An arginine on a strand, set among proline-containing loops, marked the site on mammalian retinoic acid receptor responder protein 2 against which a 70-residue helical minibinder was modelled. All structures and binding outcomes described here were predictions, with no experimental measurements behind them.

Target sequence: MKCLLISLALWLGTVGTRGTEPELSETQRRSLQVALEEFHKHPPVQLAFQEIGVDRAEEVLFSAGTFVRLEFKLQQTNCPKKDWKKPECTIKPNGRRRKCLACIKMDPKGKILGRIVHCPILKQGPQDPQELQCIKIAQAGEDPHGYFLPGQFAFSRALRTK

Starting binder sequence: NESRRRRNLRKIREFYRWFRRQFSLIYRSFRRALRSGDSDDVEYALRQFIRNIISLFLEFMMFLEDLLDQ

A model of the two together, with the target as the first chain:
């Protein structure tokens, strides 16, 4: 049966690519690009980094726009940081790695309402102030008088359950 | 050559401005915690201060290594 062989091939392909995370939504993919752009603006960064895996991606809809939280890993390439978008940049096998948290909020037209990218060298503790900063990003553009809207409660649950 | 030297000096100056800003933020956060007077908050603040200073120094060392590799 030719349909069975095609299904098996797709199944094997899907299993083999889990580490690259091709399943990001369009909004999450755009948010990742915003995070990479912000990362490469940092003065300590001199060489380009490529994303080598997305560990978690969460998306929550608010009144003013969509909030995205990404946990991902970067690895240093052989390219200058200005070339971070170039596909020919090769990952250095022993290049430095960074574990990153990004929180980005965009309105329906794609305007960035808030963003933060944090890629610490040292392991972060359990009382990480970055989570408080991500909560502030999620509230960007929300009406202060309506900050108890159901979307606010949904955001809190999504962060806690995932 | 002279072009590369000027480029590296610009990168060093940009990094130094960023470094000073980060140190100022770290110091202000620590000083604010000291004004609170709570011994538990002070201990936590001291641990964070030391951790942040170490992290900043590691950023400096990595910056220099990458600059020299270019």
């Amino acid at each position: 049966m030719k349909c069975l062989l095609i299904s098996l091939a797709l199944w094997l392909g899907t299993v083999g690519t889990r580490g690259t995370e091709p399943e990001l939504s369009e909004t999450q993919r755009r948010s990742l690009q915003v995070a990479l752009e912000e990362f490469h603006k940092h003065p300590p960064v001199q060489l380009a980094f490529q994303e080598i895996g997305v560990d978690r991606a969460e998306e929550v809809l608010f009144s003013a726009g969509t909030f995205v939280r990404l946990e991902f890993k970067l690895q240093q390439t052989n390219c200058p940081k200005k070339d971070w978008k170039k596909p020919e940049c090769t990952i250095k096998p022993n290049g430095r790695r960074r574990k990153c948290l990004a929180c980005i909020k965009m309105d329906p037209k794609g305007k960035i309402l808030g963003r933060i990218v944090h890629c610490p060298i040292l392991k972060q503790g359990p009382q990480d102030p970055q989570e408080l900063q991500c909560i502030k990003i999620a509230q960007a553009g929300e009406d202060p008088h309506g900050y108890f809207l159901p979307g606010q409660f949904a955001f809190s649950r999504a962060l806690r359950t995932k | 050559n002279e072009s590369r030297r000027r480029r590296n000096l610009r990168k060093i100056r940009e990094f130094y401005r960023w470094f000073r800003r980060q140190f100022s933020l770290i110091y202000r956060s620590f000083r604010r915690a000291l004004r609170s007077g709570d011994s538990d908050d002070v201990e936590y603040a001291l641990r964070q201060f030391i951790r942040n200073i170490i992290s900043l120094f590691l950023e400096f060392m990595m910056f220099l290594e990458d600059l020299l590799d270019q």

That arginine, target Arg98, formed a salt bridge with Glu59 on the binder's second helix. On the same helix, Ile54 and Leu58 lay against target Leu122, while Glu65 and Asp66 paired with target Arg96. The first helix covered target Pro43 and Pro44. Each step applied replacements to the running best, initially this starting design.

Model output for step 1, L58I+E59W, indicated greatly impaired binding. Binder Leu58 had rested on target Ile121 and Leu122, and Glu59 had paired with Arg98, but the variant could not be placed reliably. Exchanging a carboxylate for a bulky indole plausibly contributed, although the branched isoleucine may also have fitted poorly.

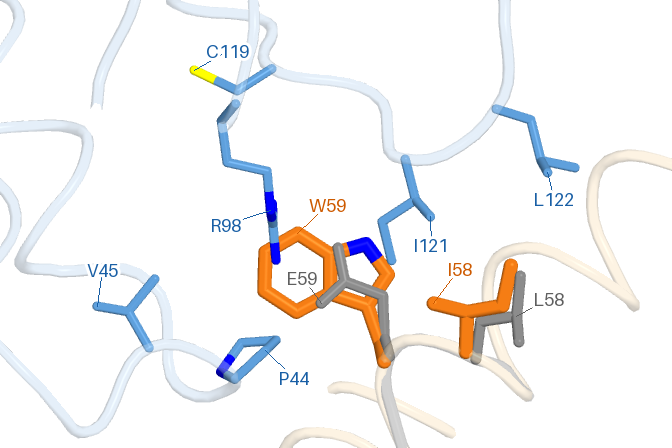
E59W+L58I overlaid on the earlier pose near target Arg98, Ile121 and Leu122, with old side chains gray, new ones orange and target residues blue. Here and below, any dashes link polar atoms that lie close in one sampled model; some don't hold up in repeat predictions, and the text doesn't count them.

With F15Y+R51Q made in step 2, binding was expected to be poorer. Binder Tyr15 met target Pro44 as phenylalanine had. Arg51 had hydrogen-bonded to the backbone of target Leu122 and Lys123, whereas the shorter glutamine only grazed Leu122 and Gly125, a possible cost in this background. The starting design was retained.

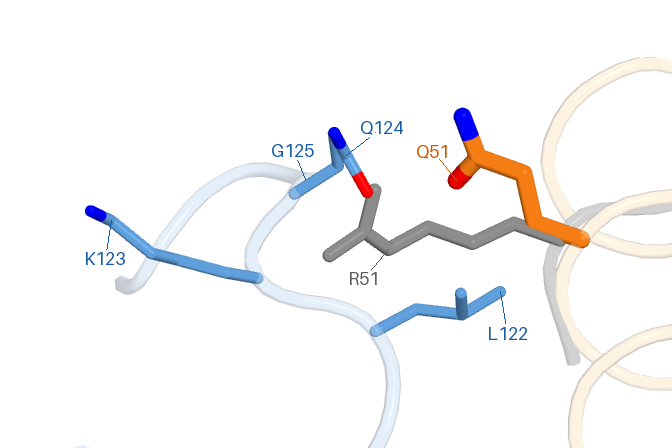
R51Q beside target Leu122, Lys123, Gln124 and Gly125.

In step 3, the binder with S55N+L64F was predicted to outbind the running best. Ser55, on the second helix, had simply rested against target Leu122; asparagine hydrogen-bonded to the backbone of Ile121 and Leu122. Position 64 made no lasting target contact either way, so the amide's fit to the loop backbone seemed the likelier cause. Both replacements were carried forward.

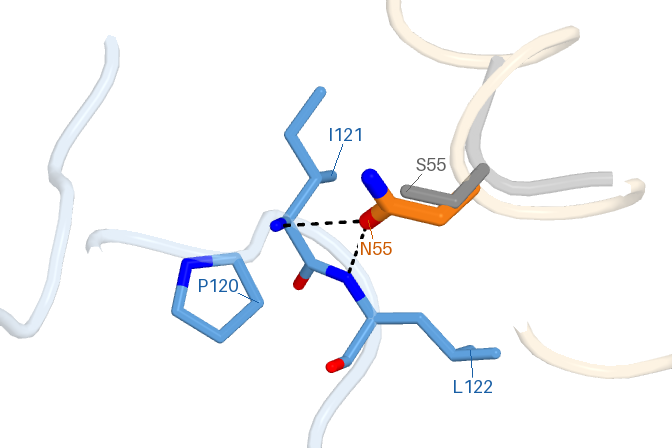
S55N beside target Pro120, Ile121 and Leu122.

The F15L+R51K+L67I variant of step 4 was computed to be a stronger binder than the running best. Binder Arg51 by then only brushed the target loop, whereas lysine formed a salt bridge with target Asp128. Leu15 had little contact with target Pro44, Ile67 stayed against Gln46, and binder Lys11 gained a hydrogen bond to Gln46. The new polar contacts may have outweighed reduced packing on the prolines. All three replacements were kept.

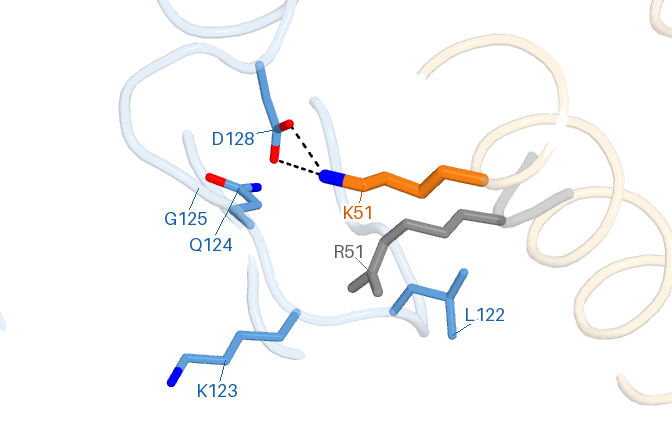
R51K beside target Leu122 to Gly125 and Asp128.

In silico, A33D+N55Y in step 5 lowered affinity sharply. Binder position 33 stayed clear of the target. Tyr55 leaned on target Gln124 in place of asparagine's hydrogen bonds to Ile121 and Leu122, and the bridge from Lys51 to Asp128 disappeared. The ring was probably too large to sit against the loop as the amide had.

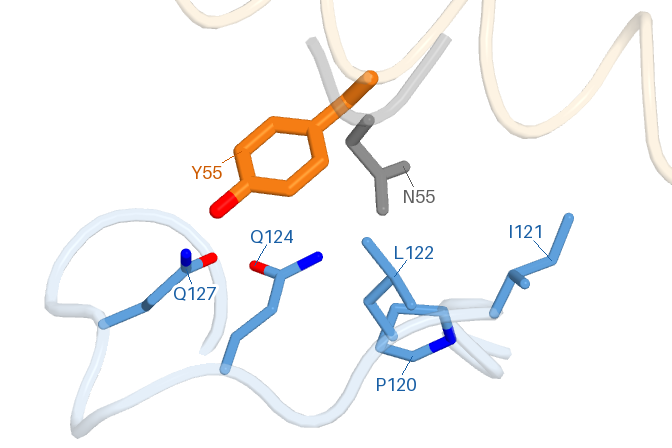
N55Y beside target Ile121, Leu122 and Gln124.

In step 6, the Q22N+K51R+F60M+M62Y variant was predicted to bind the target better. Tyr62, on the second helix, kept methionine's contacts with target Arg96 and Ile121, though not Arg98. Restoring Arg51 gave up the Asp128 bridge, and positions 22 and 60 had no stable target contact. Binder Glu14 and Leu15 settled onto target Pro43 and Pro44, respectively. These mixed changes identified no single cause, and the whole variant became the running best.

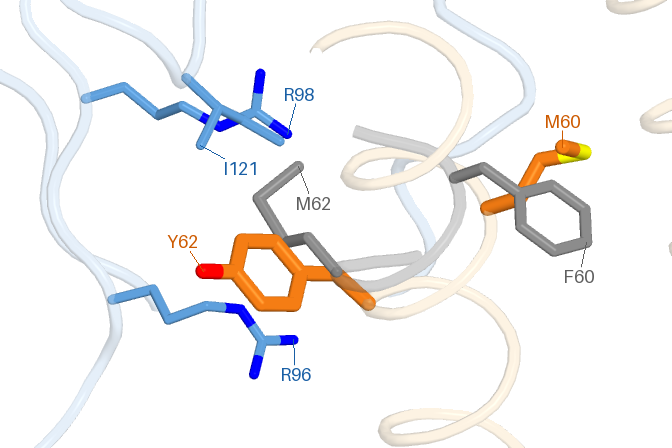
M62Y+F60M with target Arg96, Arg98 and Ile121.

For step 7, L15F+Y44Q+I54L+N55W, model output showed severely impaired binding. Binder Phe15 and Leu54 preserved the packing at their positions, but Gln44 lost tyrosine's hydrogen bond to the backbone of target Gln127. Trp55 merely skimmed target Leu122, without asparagine's hydrogen bonds, again suggesting that a large ring was unsuitable there.

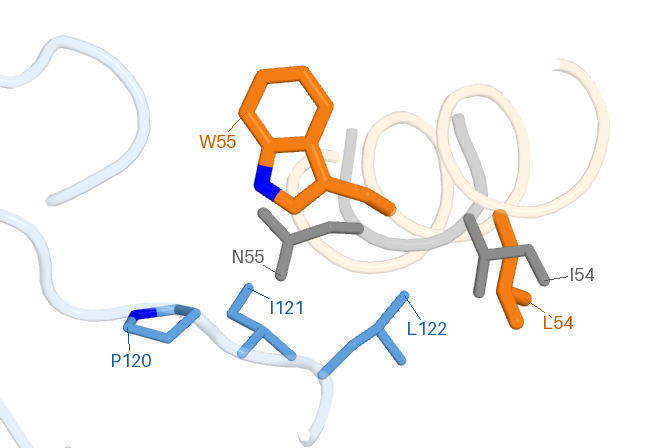
N55W+I54L beside target Pro120, Ile121 and Leu122.

When R51G+F63H+E65D+D66N was made in step 8, the expected binding was far poorer. No dependable bound arrangement emerged. Binder Phe63 had covered target Pro44 and Gln46, and Glu65 and Asp66 had paired with Arg96. Shortening one acid and neutralizing the other may have undermined that pairing, while glycine could have loosened the helix.

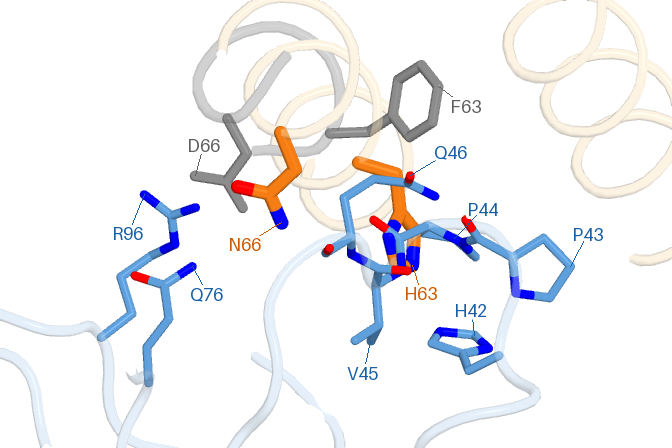
D66N+F63H overlaid on the earlier pose near target Pro44, Gln46, Gln76 and Arg96.

The binder with E14F+L15I+Y62T, in step 9, was predicted to underperform the running best by a wide margin. Its position on the target was uncertain. Glu14 and Leu15 had covered target Pro43 and Pro44, and Tyr62 had spanned Arg96 and Ile121. Threonine may have lacked the reach that methionine and tyrosine shared, although its effect was not isolated.

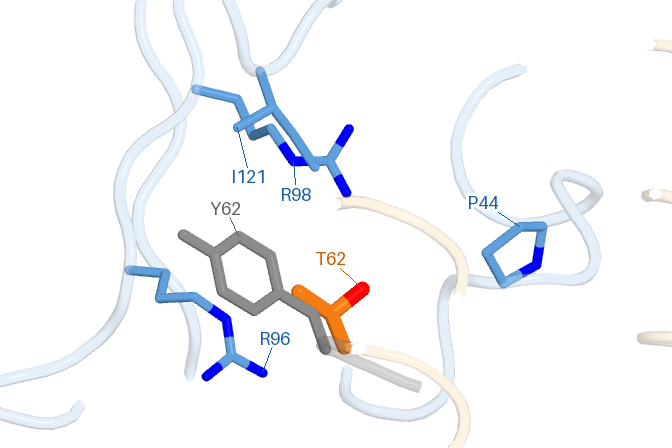
Y62T overlaid on the earlier pose near target Arg96, Arg98 and Ile121.

The F63Y+E65Q variant of step 10 was modelled as a much weaker binder than the running best. Tyr63 stayed on target Pro44 but exchanged Gln46 for Val45, and Gln65 offered Arg96 a hydrogen bond in place of a salt bridge. Binder Glu14 and Leu15 also left the prolines. Either the lost charge or the added hydroxyl could have been responsible.

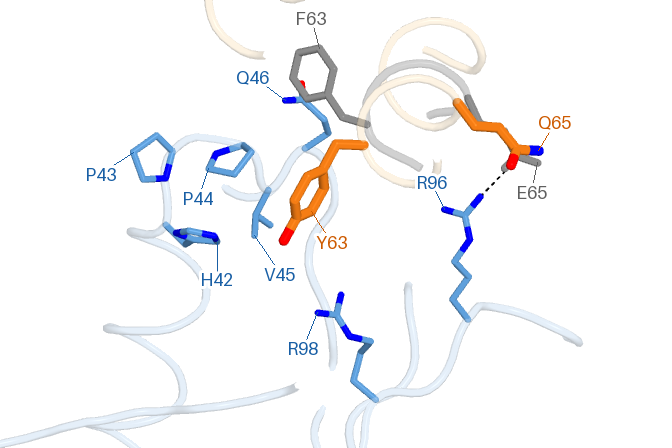
F63Y+E65Q beside target Pro44, Val45, Gln46 and Arg96.

In silico, step 11, Q48I+D66S, reduced affinity greatly, and no reliable complex was obtained. Binder Gln48 had scarcely reached target Pro129, whereas Asp66 had touched Leu47, hydrogen-bonded to Gln76 and paired with Arg96. Loss of this well-connected carboxylate to a short, neutral serine was the more plausible cause.

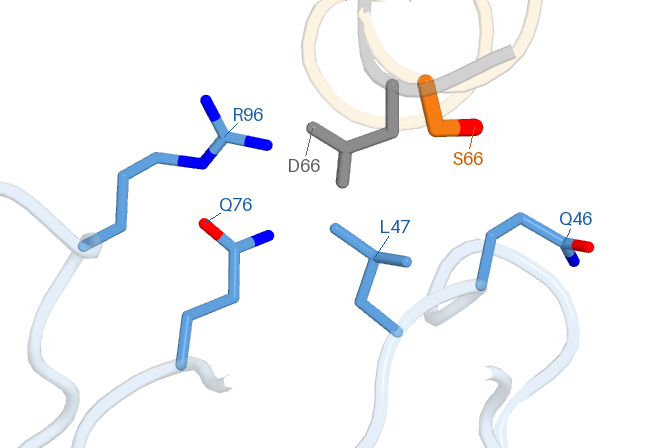
D66S overlaid on the earlier pose near target Leu47, Gln76 and Arg96.

In step 12, the F63Q+Q70D variant was predicted to bind the target worse. Binder Gln63 kept contact with target Pro44 and Gln46, reached Val45 and hydrogen-bonded to the Gln46 backbone, while the terminal Asp70 lost only marginal contacts. However, binder Lys11 and Glu14 disengaged from Gln46 and Pro43. The new bond apparently did not compensate for this loosening of the first helix.

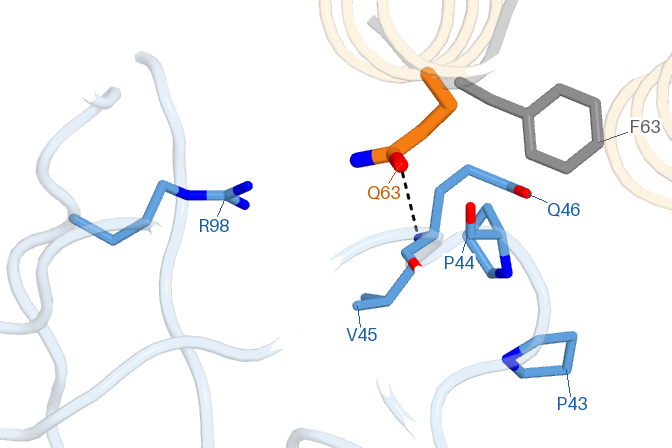
F63Q beside target Pro44, Val45 and Gln46.

Model output for E14L+E59S+F63I+E65D, step 13, pointed to heavily impaired binding, with no well-defined placement. Binder Glu59 had hydrogen-bonded to target His42, lain against Pro44 and Ile121, and paired with Arg98. Serine had neither the length nor the charge for that role, although the other replacements also altered residues facing the prolines and Arg96.

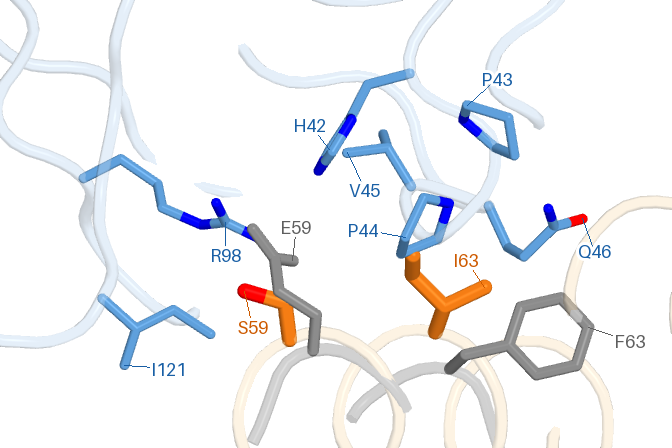
E59S+F63I overlaid on the earlier pose near target His42, Pro44, Gln46 and Arg98.

With E14S+L58S+E59T made in step 14, binding was expected to be much poorer, and the binder's orientation remained unresolved. Small hydroxyl-bearing side chains replaced residues that had met target Pro43, Ile121, Leu122 and Arg98. They probably removed both hydrophobic cover and charge pairing from the middle of the interface.

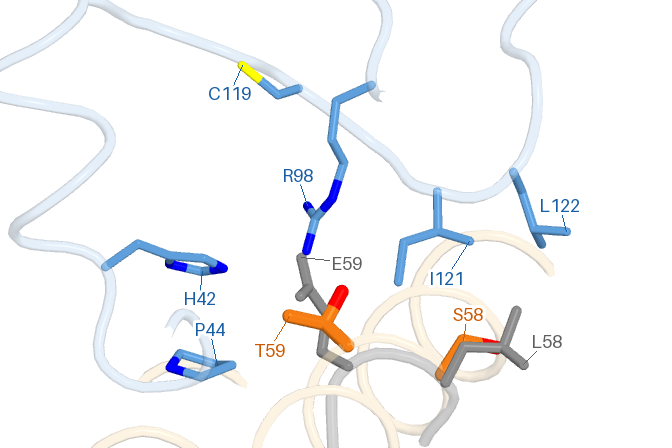
E59T+L58S overlaid on the earlier pose near target Arg98, Ile121 and Leu122.

In step 15, the binder with L15S+Y44R+R51H+F63N was computed to fall far short of the running best. His51 and Asn63 gained hydrogen bonds to the backbone of target Gln124 and Pro44, respectively. Binder Ser15, however, lost leucine's packing against Pro44, Arg44 lost the bond to target Gln127, and Lys11 and Glu14 came away. Added polar contacts again seemed a poor exchange for coverage of the prolines.

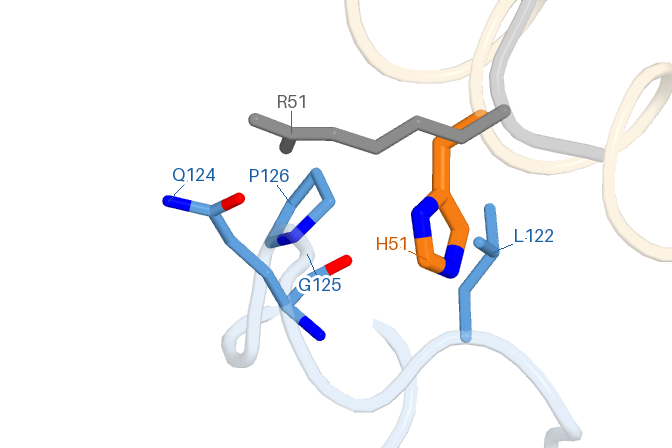
R51H beside target Leu122, Gln124, Gly125 and Pro126.

The K11N+W18E+I54F+E59V variant of step 16 was predicted to be a far weaker binder than the running best, and it could not be positioned with confidence. Binder Lys11 had bonded to target Gln46, Trp18 had lain across His42, Pro43 and Pro44, and Ile54 had met Leu122. Losing the broad indole surface and Glu59's pairing with Arg98 could each have contributed.

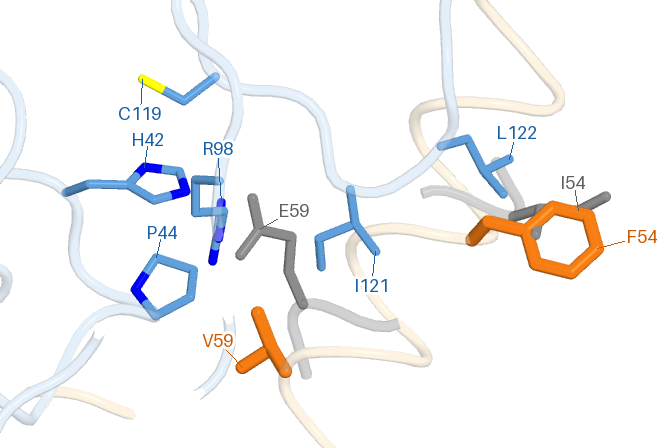
E59V+I54F overlaid on the earlier pose near target His42, Arg98 and Leu122.

In silico, L15F+E59N+Y62E+D66L in step 17 lowered affinity steeply and left the binding geometry undetermined. Phenylalanine at binder position 15 had been accommodated earlier. The likelier causes were removal of the acids paired with target Arg98 and Arg96 and loss of Tyr62's packing, which the new glutamate evidently did not offset.

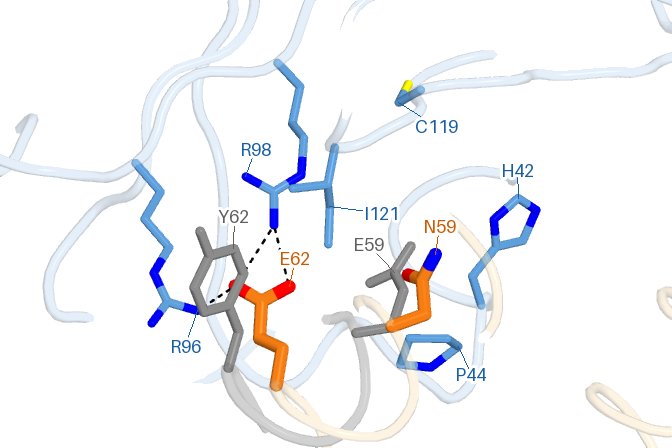
E59N+Y62E overlaid on the earlier pose near target Arg96, Arg98 and Ile121.

The best design overall came from step 6 and differed from the start by F15L+Q22N+S55N+F60M+M62Y+L64F+L67I. It was predicted to bind far better than the starting design, through a confidently modelled interface.

Final binder sequence: NESRRRRNLRKIRELYRWFRRNFSLIYRSFRRALRSGDSDDVEYALRQFIRNIINLFLEMMYFFEDILDQ

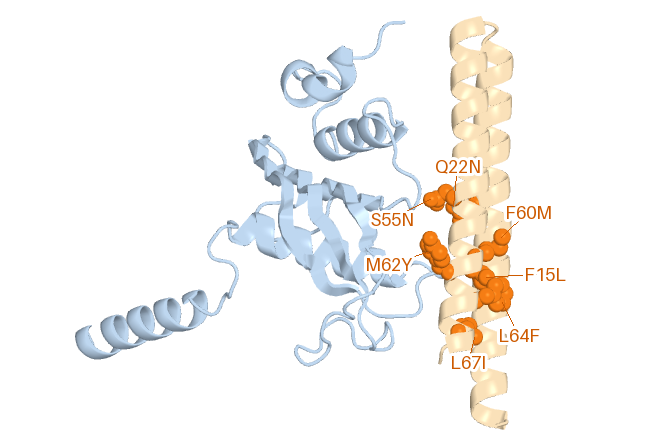
The whole final complex, with the target pale blue, the binder pale orange and side chains differing from the start as orange spheres.

The predictions favored an acidic face on the binder's second helix, with Glu59 meeting target Arg98 and His42, Glu65 meeting Arg96, and Asp66 meeting Arg96 and Gln76. They also favored a compact amide, Asn55, against the backbone of target Ile121 and Leu122, flanked by aliphatic Ile54 and Leu58. A long side chain such as Tyr62 suited the span between target Arg96 and Ile121. Binder Leu15, Trp18 and Phe63 supplied hydrophobic cover around target Pro44, while Lys11 and Tyr44 added hydrogen bonds to target Gln46 and Gln127. Position 51 accommodated either lysine or arginine.

Because replacements always came in groups, these preferences remained inferences. The predictions disfavored designs that removed or shortened the acids at positions 59, 65 and 66, placed a large aromatic ring at 55, put small polar residues at 58 or 62, or traded the hydrophobic cover of the target's prolines for polar side chains, even where new hydrogen bonds formed.